An arginine on one strand of the target, a DUF424 domain-containing protein from Methanomicrobiales, stands out in a site built largely from uncharged strand residues and their adjoining loops. The binder is an antibody Fv, numbered sequentially along each chain. Every structure and outcome here is a model prediction, not an experimental result.

Target: MLLRIHRSAENREVVGICDRELVGKTLNEGPVSISITSAFFGDTPASEEEIRRALDTSDNITMFGERCITLAIEHGAIDRESCKFVEGIPYATIIRL

Starting Fv: VH: QVQLVESGGGVVQPGRSLRLSCAASGFTIGDYNTHWVRQAPGKGLEWVAVIDEFNVFIYSVDSVKGRFTISRDNSKNTLFLQMNSLRAEDTAVYYCAKANFSSRSSIYLSVWGQGTTVTVSS VL: QSVLTQPPSVSAAPGQKVTISCSGSSSNIGRYGVSWYQQLPGTAPKLLIYDNNKRPSGIPDRFSGSKSGTSTTLGITGLQTGDEADYYCGTGLDSSYRWVFGGGTKLTVL

Predicted starting complex, target first:
């Protein structure tokens, strides 16, 4: 799994988490088009512990893939019903107040 | 001076293509979510499409799916809308808009262009 | 039909107060911040209210916004003939990326 942390122009932290094999794919389903880029998700492997820390400390998280979504559900950061799908790939965006 | 200026509108026949441009000045367009919004004559505002600041997500309204493509060239500070297979129902003024965050769940369209007119008629 | 419902029109005399309602659901207005847009005749929309009740710089305090549950209201006091415009509520859908507008409300100042 990959983890990358960004700082947006409006000084908010934005986190990308994805399964490694998804990087480089463009996924399309109906009105949705998603580009899973190394520019956003990086290329550095992250441990499950690092990902759990990000899920606990970050307020804006974008996640793609079966493994990272399963980890987030097990951690209690999201539930299965809030996940979306594109070409059978599960994904979620977490925005906390 | 934050500004958005649309161009590329015109009169075209059904089934043809048109490409709209939205030039940004006073801010870096790639730092924000950017939208296209249209308004048919005598009608309300209809959201059309968004591209996020990280180029990960592209969403569009169902009525244009497969026909319209939003894109951005950060080196030109410009947003685009490629419109293919145009229909009479696509006749509208097209606005581009810049989104801002005030909080994590509060997004608003802070800056609007003046619009460019697309007319699809035989 | 828009998922956000506004009355098609409202009217009041100069100097009076008017309110414009916008009704949605728990998946939009109930979850995300609401913004209001003014469109003067022949012009582009302009941001009037954001984050339910905040005014951008240059918007006079006679414009106000409020939100309760899945409904939001724009208030305009001290009506002027220059306030004749179409008014739209807007908010995100289930995510911060997709957007929706209400059907719009035409304000006439008699």

That arginine, target R12, meets both CDR-H2 and CDR-H3 in the starting design. CDR-H2 and the adjacent framework also pair backbone to backbone with target P31, S33 and S35. Each candidate is compared with the parent sequence, meaning the best design so far.

Computationally, the binder carrying heavy-chain I58→Y binds less favorably than the parent sequence. The isoleucine, in CDR-H2, rests against target S33 and shares a backbone hydrogen bond with it. Tyrosine yields no reliable pose, perhaps because its rigid ring fits poorly beside the paired strands.

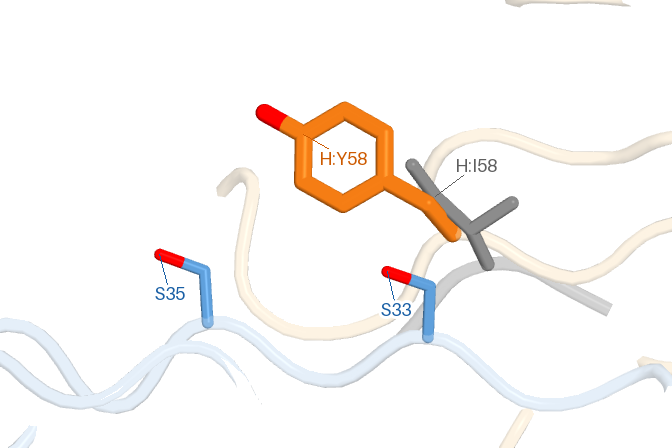
Heavy-chain I58→Y near target S33 and S35, with the old side chain gray, the new one orange and target residues blue. Here and below, any dashes link polar atoms that lie close in one sampled model; the discussion ignores those that don't recur across predictions.

Heavy-chain F57→M is likely detrimental to binding. This CDR-H2 phenylalanine lies against a largely hydrophobic patch of target I34, T62, F64 and Y91. The methionine candidate cannot be placed with confidence, which suggests that a flexible nonpolar chain is a poor substitute for the ring.

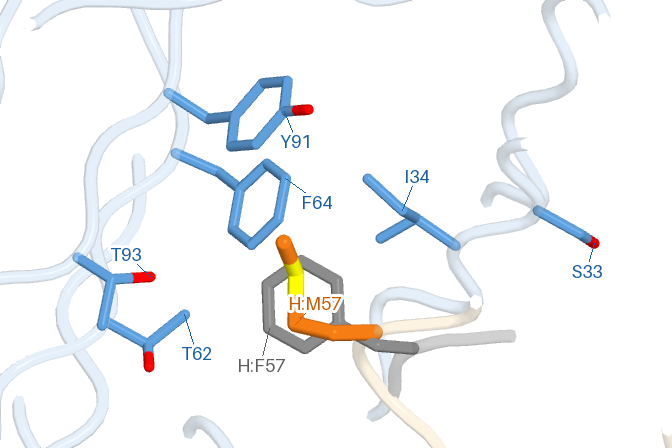
Heavy-chain F57→M among target I34, T62, F64 and Y91.

Heavy-chain F101→W in CDR-H3: likely on par with the parent sequence. Tryptophan keeps the backbone hydrogen bond to target E10 and the contact with R12, and adds packing against target E10 and I95. Light-chain D94 also gains a salt bridge to target K84. These extras bring no clear advantage, and the edit is not kept.

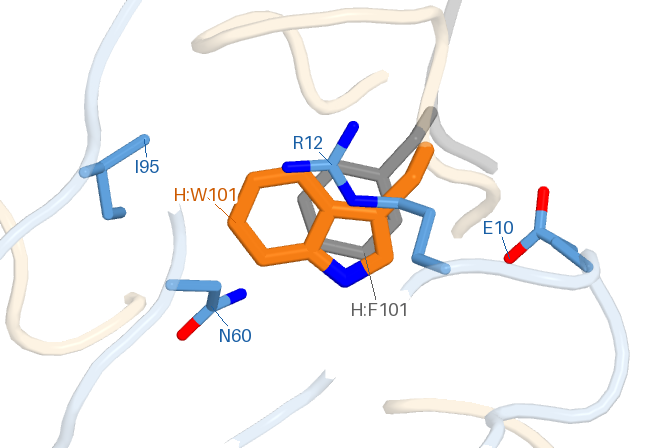
Heavy-chain F101→W with target E10, R12, N60 and I95.

One would expect the heavy-chain F101→Y candidate to bind more weakly than the parent sequence. It only adds a hydroxyl to the ring lying against target R12, yet its pose is uncertain, leaving no contacts to explain the loss.

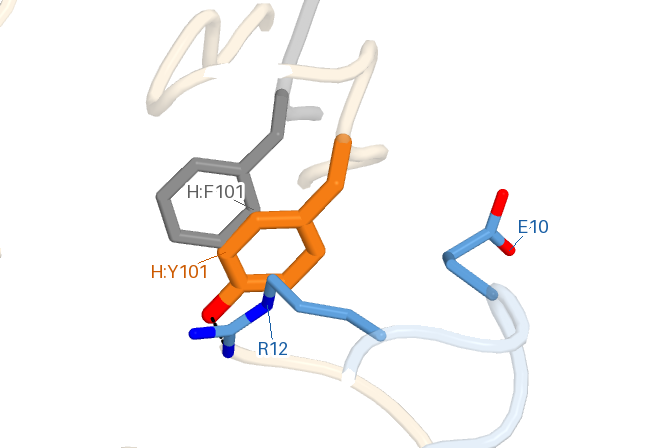
Heavy-chain F101→Y beside target E10 and R12.

Should the binder carry heavy-chain F101→V, its predicted affinity falls. No dependable pose emerges. A short, branched valine may be unable to cover target R12 as a flat ring can.

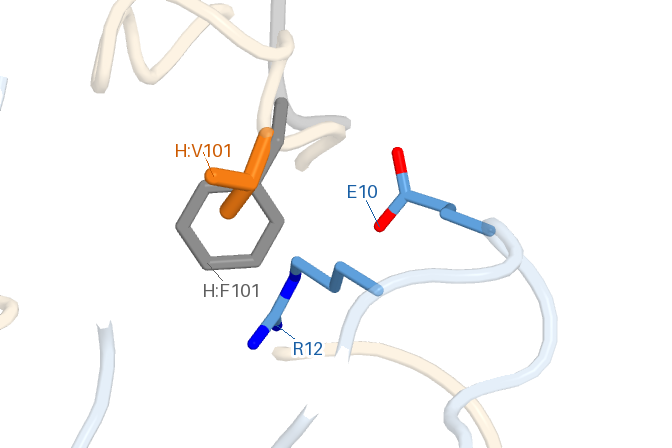
Heavy-chain F101→V beside target E10 and R12.

Assessed for binding, the heavy-chain D31→Y candidate is predicted to hold the target less strongly than the parent sequence. The CDR-H1 aspartate sits against A9 in a target loop. With tyrosine the complex is poorly defined, possibly because there is little room for a large ring.

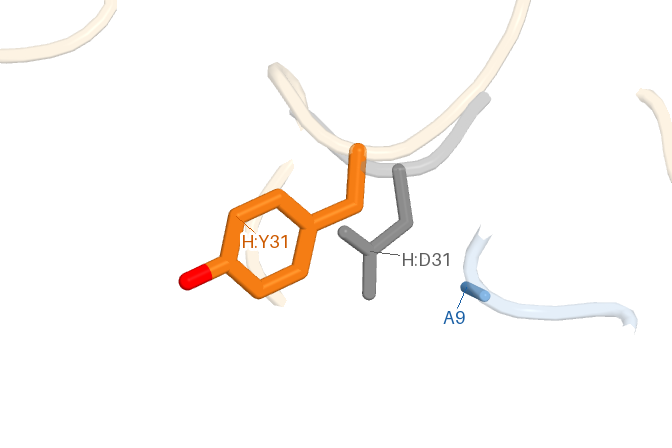
Heavy-chain D31→Y next to target A9.

Computationally, the binder carrying heavy-chain S105→L compares favorably with the parent sequence. The CDR-H3 serine only grazes target I95 and L97, whereas leucine packs against both, plausibly burying their nonpolar surface. Elsewhere, heavy-chain R104 gains contact with target I95, heavy-chain S60 adds a hydrogen bond to the target P31 backbone, and light-chain D94 forms a salt bridge with target K84. The edit is carried forward.

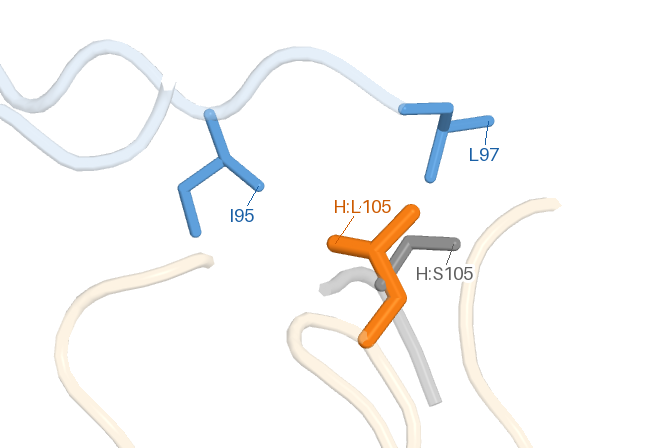
Heavy-chain S105→L with target I95 and L97.

Heavy-chain F54→I is likely very detrimental relative to this new parent sequence. The CDR-H2 ring nestles among target H6, S8, V14 and F40, and isoleucine gives no trustworthy pose. Both are hydrophobic, so the ring's size and flat shape probably matter.

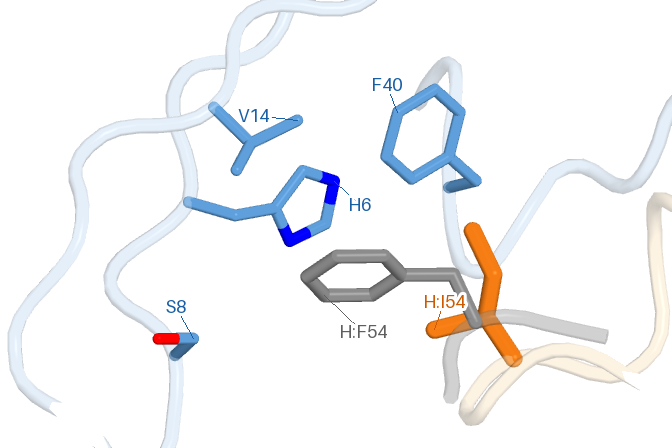
Heavy-chain F54→I, laid onto the earlier design's pose, with target H6, S8, V14 and F40.

Heavy-chain F101→W, now alongside heavy-chain L105: likely a far poorer binder than the parent sequence. Phenylalanine lies against target E10 and R12, while the tryptophan candidate has no convincing placement. The same edit is neutral in the starting design, so the leucine may leave CDR-H3 less able to accommodate a larger ring.

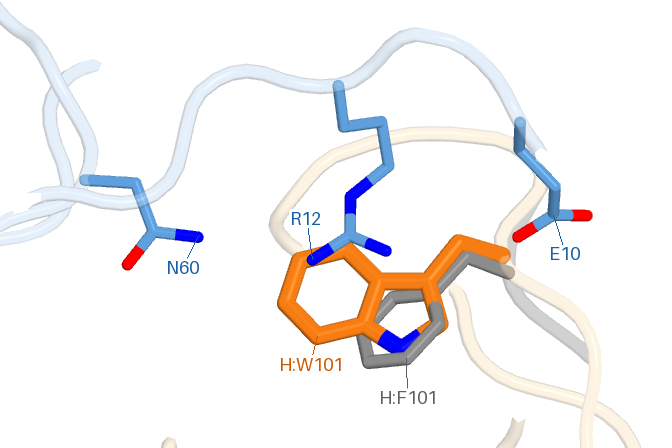
Heavy-chain F101→W near target E10, R12 and N60.

One would expect the heavy-chain R104→L candidate to bind more tightly than the parent sequence. This CDR-H3 position gives up a salt bridge to target D59 and a hydrogen bond to the target R96 backbone. Leucine still touches target D59 and I95 and adds N60. Polar contacts must repay the cost of shedding water, and nonpolar packing may be the better bargain here. The edit is kept.

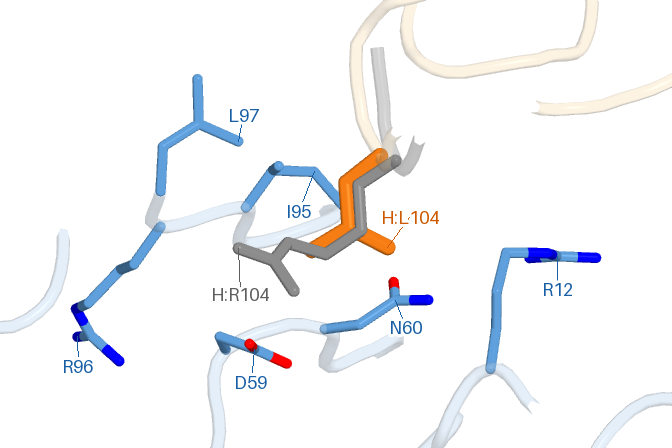
Heavy-chain R104→L with target D59, N60, I95 and R96.

Should the binder carry heavy-chain E53→S, its computed affinity drops sharply. The CDR-H2 glutamate forms a salt bridge with target R12, which a short, neutral serine cannot do. The pose becomes unreliable, suggesting that this charge pair helps anchor the loop.

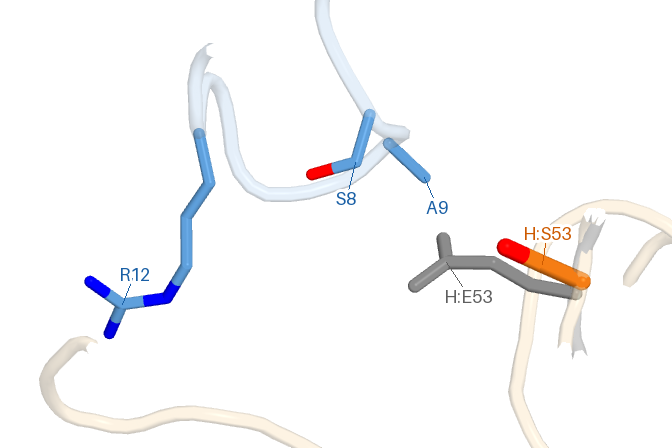
Heavy-chain E53→S near target S8, A9 and R12.

When binding is modelled for heavy-chain I58→K, the candidate comes out stronger than the parent sequence. Lysine retains the backbone hydrogen bond to target S33 but loses the packing there, so the contacts do not explain the gain. A flexible, charged chain may suit this spot better than isoleucine or tyrosine. The edit joins the parent sequence.

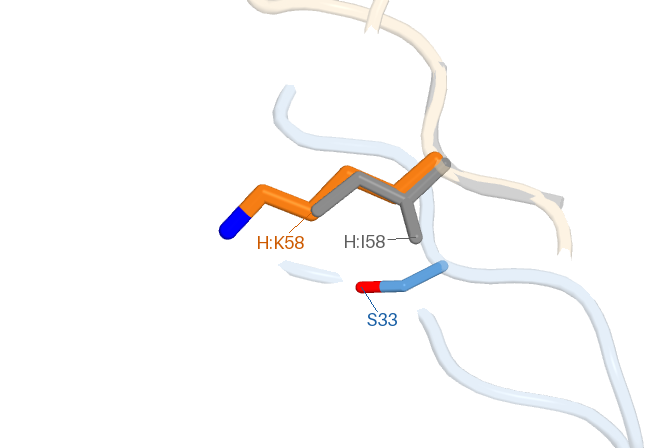
Heavy-chain I58→K beside target S33.

Computationally, the binder carrying heavy-chain F54→Y binds comparably to the parent sequence. Tyrosine keeps target H6, V14 and F40 but loses S8, while heavy-chain K58 picks up packing against target S33. This fits a preference for an aromatic ring, and phenylalanine stays.

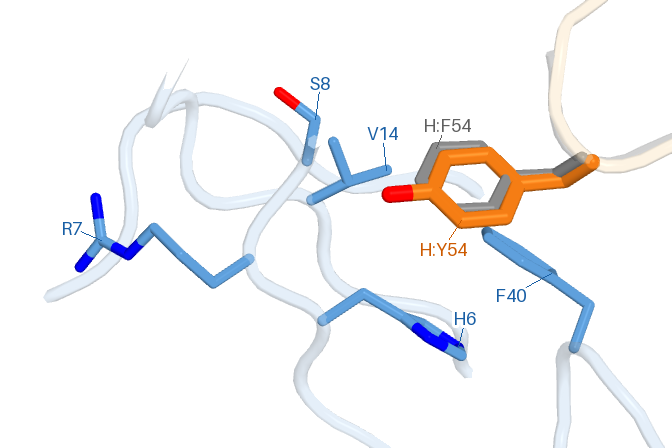
Heavy-chain F54→Y among target H6, S8, V14 and F40.

Heavy-chain F57→H is likely highly detrimental to binding. Contact with target I34, T62, F64 and Y91 disappears, and histidine merely brushes target S38. The pose shifts, separating heavy-chain D31 and Y32 from target A9 and E10 and breaking the backbone pairing of heavy-chain S60 with target P31. A smaller, polar ring seems ill suited to this hydrophobic patch.

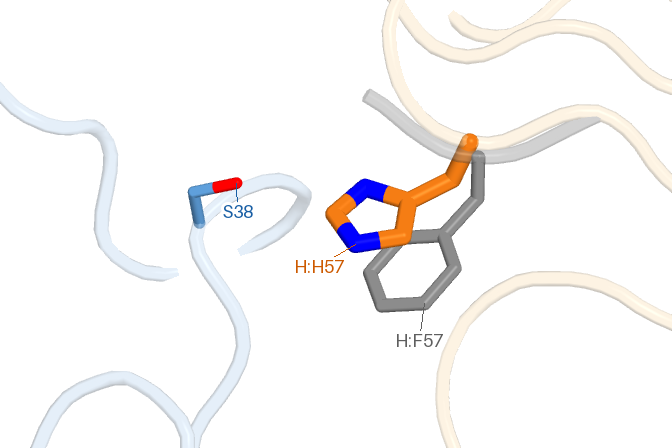
Heavy-chain F57→H near target S38, with the old binder laid onto the new pose.

Light-chain D94→L in CDR-L3: likely as good a binder as the parent sequence. The salt bridge to target K84 gives way to glancing contact with target T93 and I95. Perhaps in compensation, the light-chain S95 backbone hydrogen-bonds to target K84 and heavy-chain Y59 meets target P31. The edit is not adopted.

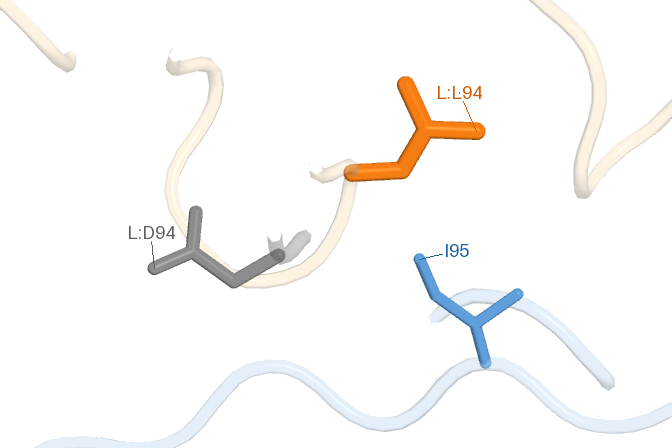
Light-chain D94→L near target I95, with the old binder laid onto the new pose.

One would expect the light-chain S96→V candidate to bind more tightly than the parent sequence. The CDR-L3 serine skims target K84, and valine only skims target I95. Light-chain D94, however, gains a backbone hydrogen bond to target K84, so the benefit may come from how the loop settles. The edit is carried forward.

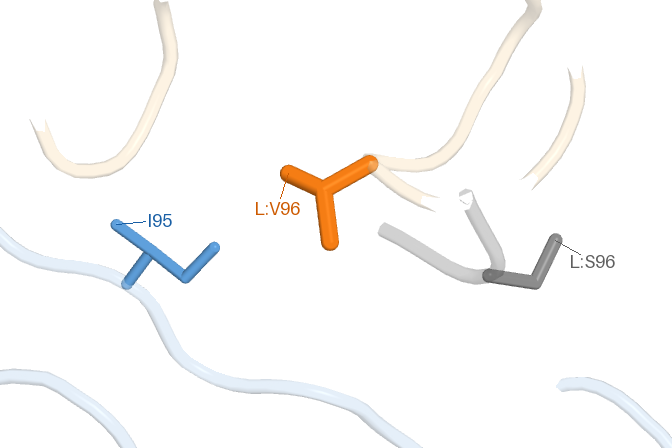
Light-chain S96→V near target I95, with the old binder laid onto the new pose.

Should this parent sequence carry heavy-chain F101→Y, its predicted affinity holds steady. Tyrosine preserves both the backbone hydrogen bond to target E10 and the packing against R12. Since it fares worse in the starting design, tolerance for the hydroxyl apparently depends on the rest of the binder. Phenylalanine is retained.

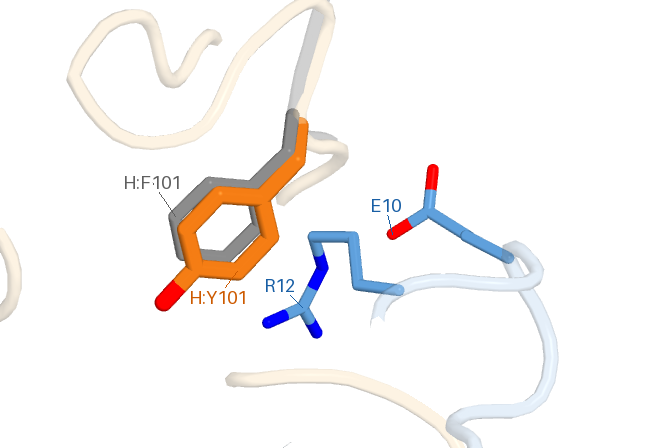
Heavy-chain F101→Y with target E10 and R12.

The best design overall combines heavy-chain I58→K, R104→L and S105→L with light-chain S96→V, and is predicted to bind far better than the starting Fv.

Final Fv: VH: QVQLVESGGGVVQPGRSLRLSCAASGFTIGDYNTHWVRQAPGKGLEWVAVIDEFNVFKYSVDSVKGRFTISRDNSKNTLFLQMNSLRAEDTAVYYCAKANFSSLLSIYLSVWGQGTTVTVSS VL: QSVLTQPPSVSAAPGQKVTISCSGSSSNIGRYGVSWYQQLPGTAPKLLIYDNNKRPSGIPDRFSGSKSGTSTTLGITGLQTGDEADYYCGTGLDSVYRWVFGGGTKLTVL

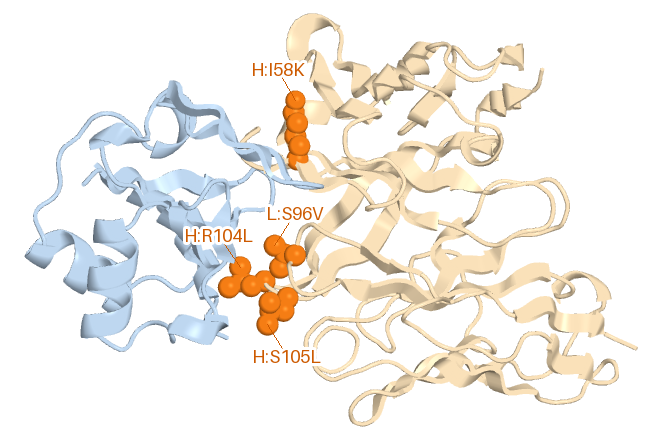
The final complex, with the target pale blue, the binder pale orange and side chains that differ from the start as orange spheres.

For this target, the predictions favor a CDR-H2 that pairs with the backbone of target S33 and S35 and presents three side chains: glutamate at heavy-chain 53 for target R12, phenylalanine or tyrosine at heavy-chain 54 against target H6, V14 and F40, and phenylalanine at heavy-chain 57 over the patch around target F64. At heavy-chain 58, where the backbone makes the hydrogen bond, they prefer lysine to isoleucine or tyrosine.

In CDR-H3, they favor leucines at heavy-chain 104 and 105 around target I95, even at the cost of a salt bridge. Phenylalanine is the steadiest choice at heavy-chain 101, where other rings tie or lose depending on the surrounding sequence. Valine is preferred to serine at light-chain 96, while light-chain 94 accepts aspartate or leucine.

The predictions argue against removing the charge at heavy-chain 53, putting a branched aliphatic residue at heavy-chain 54 or 101, using methionine or histidine at heavy-chain 57, or placing tyrosine at heavy-chain 31 or 58.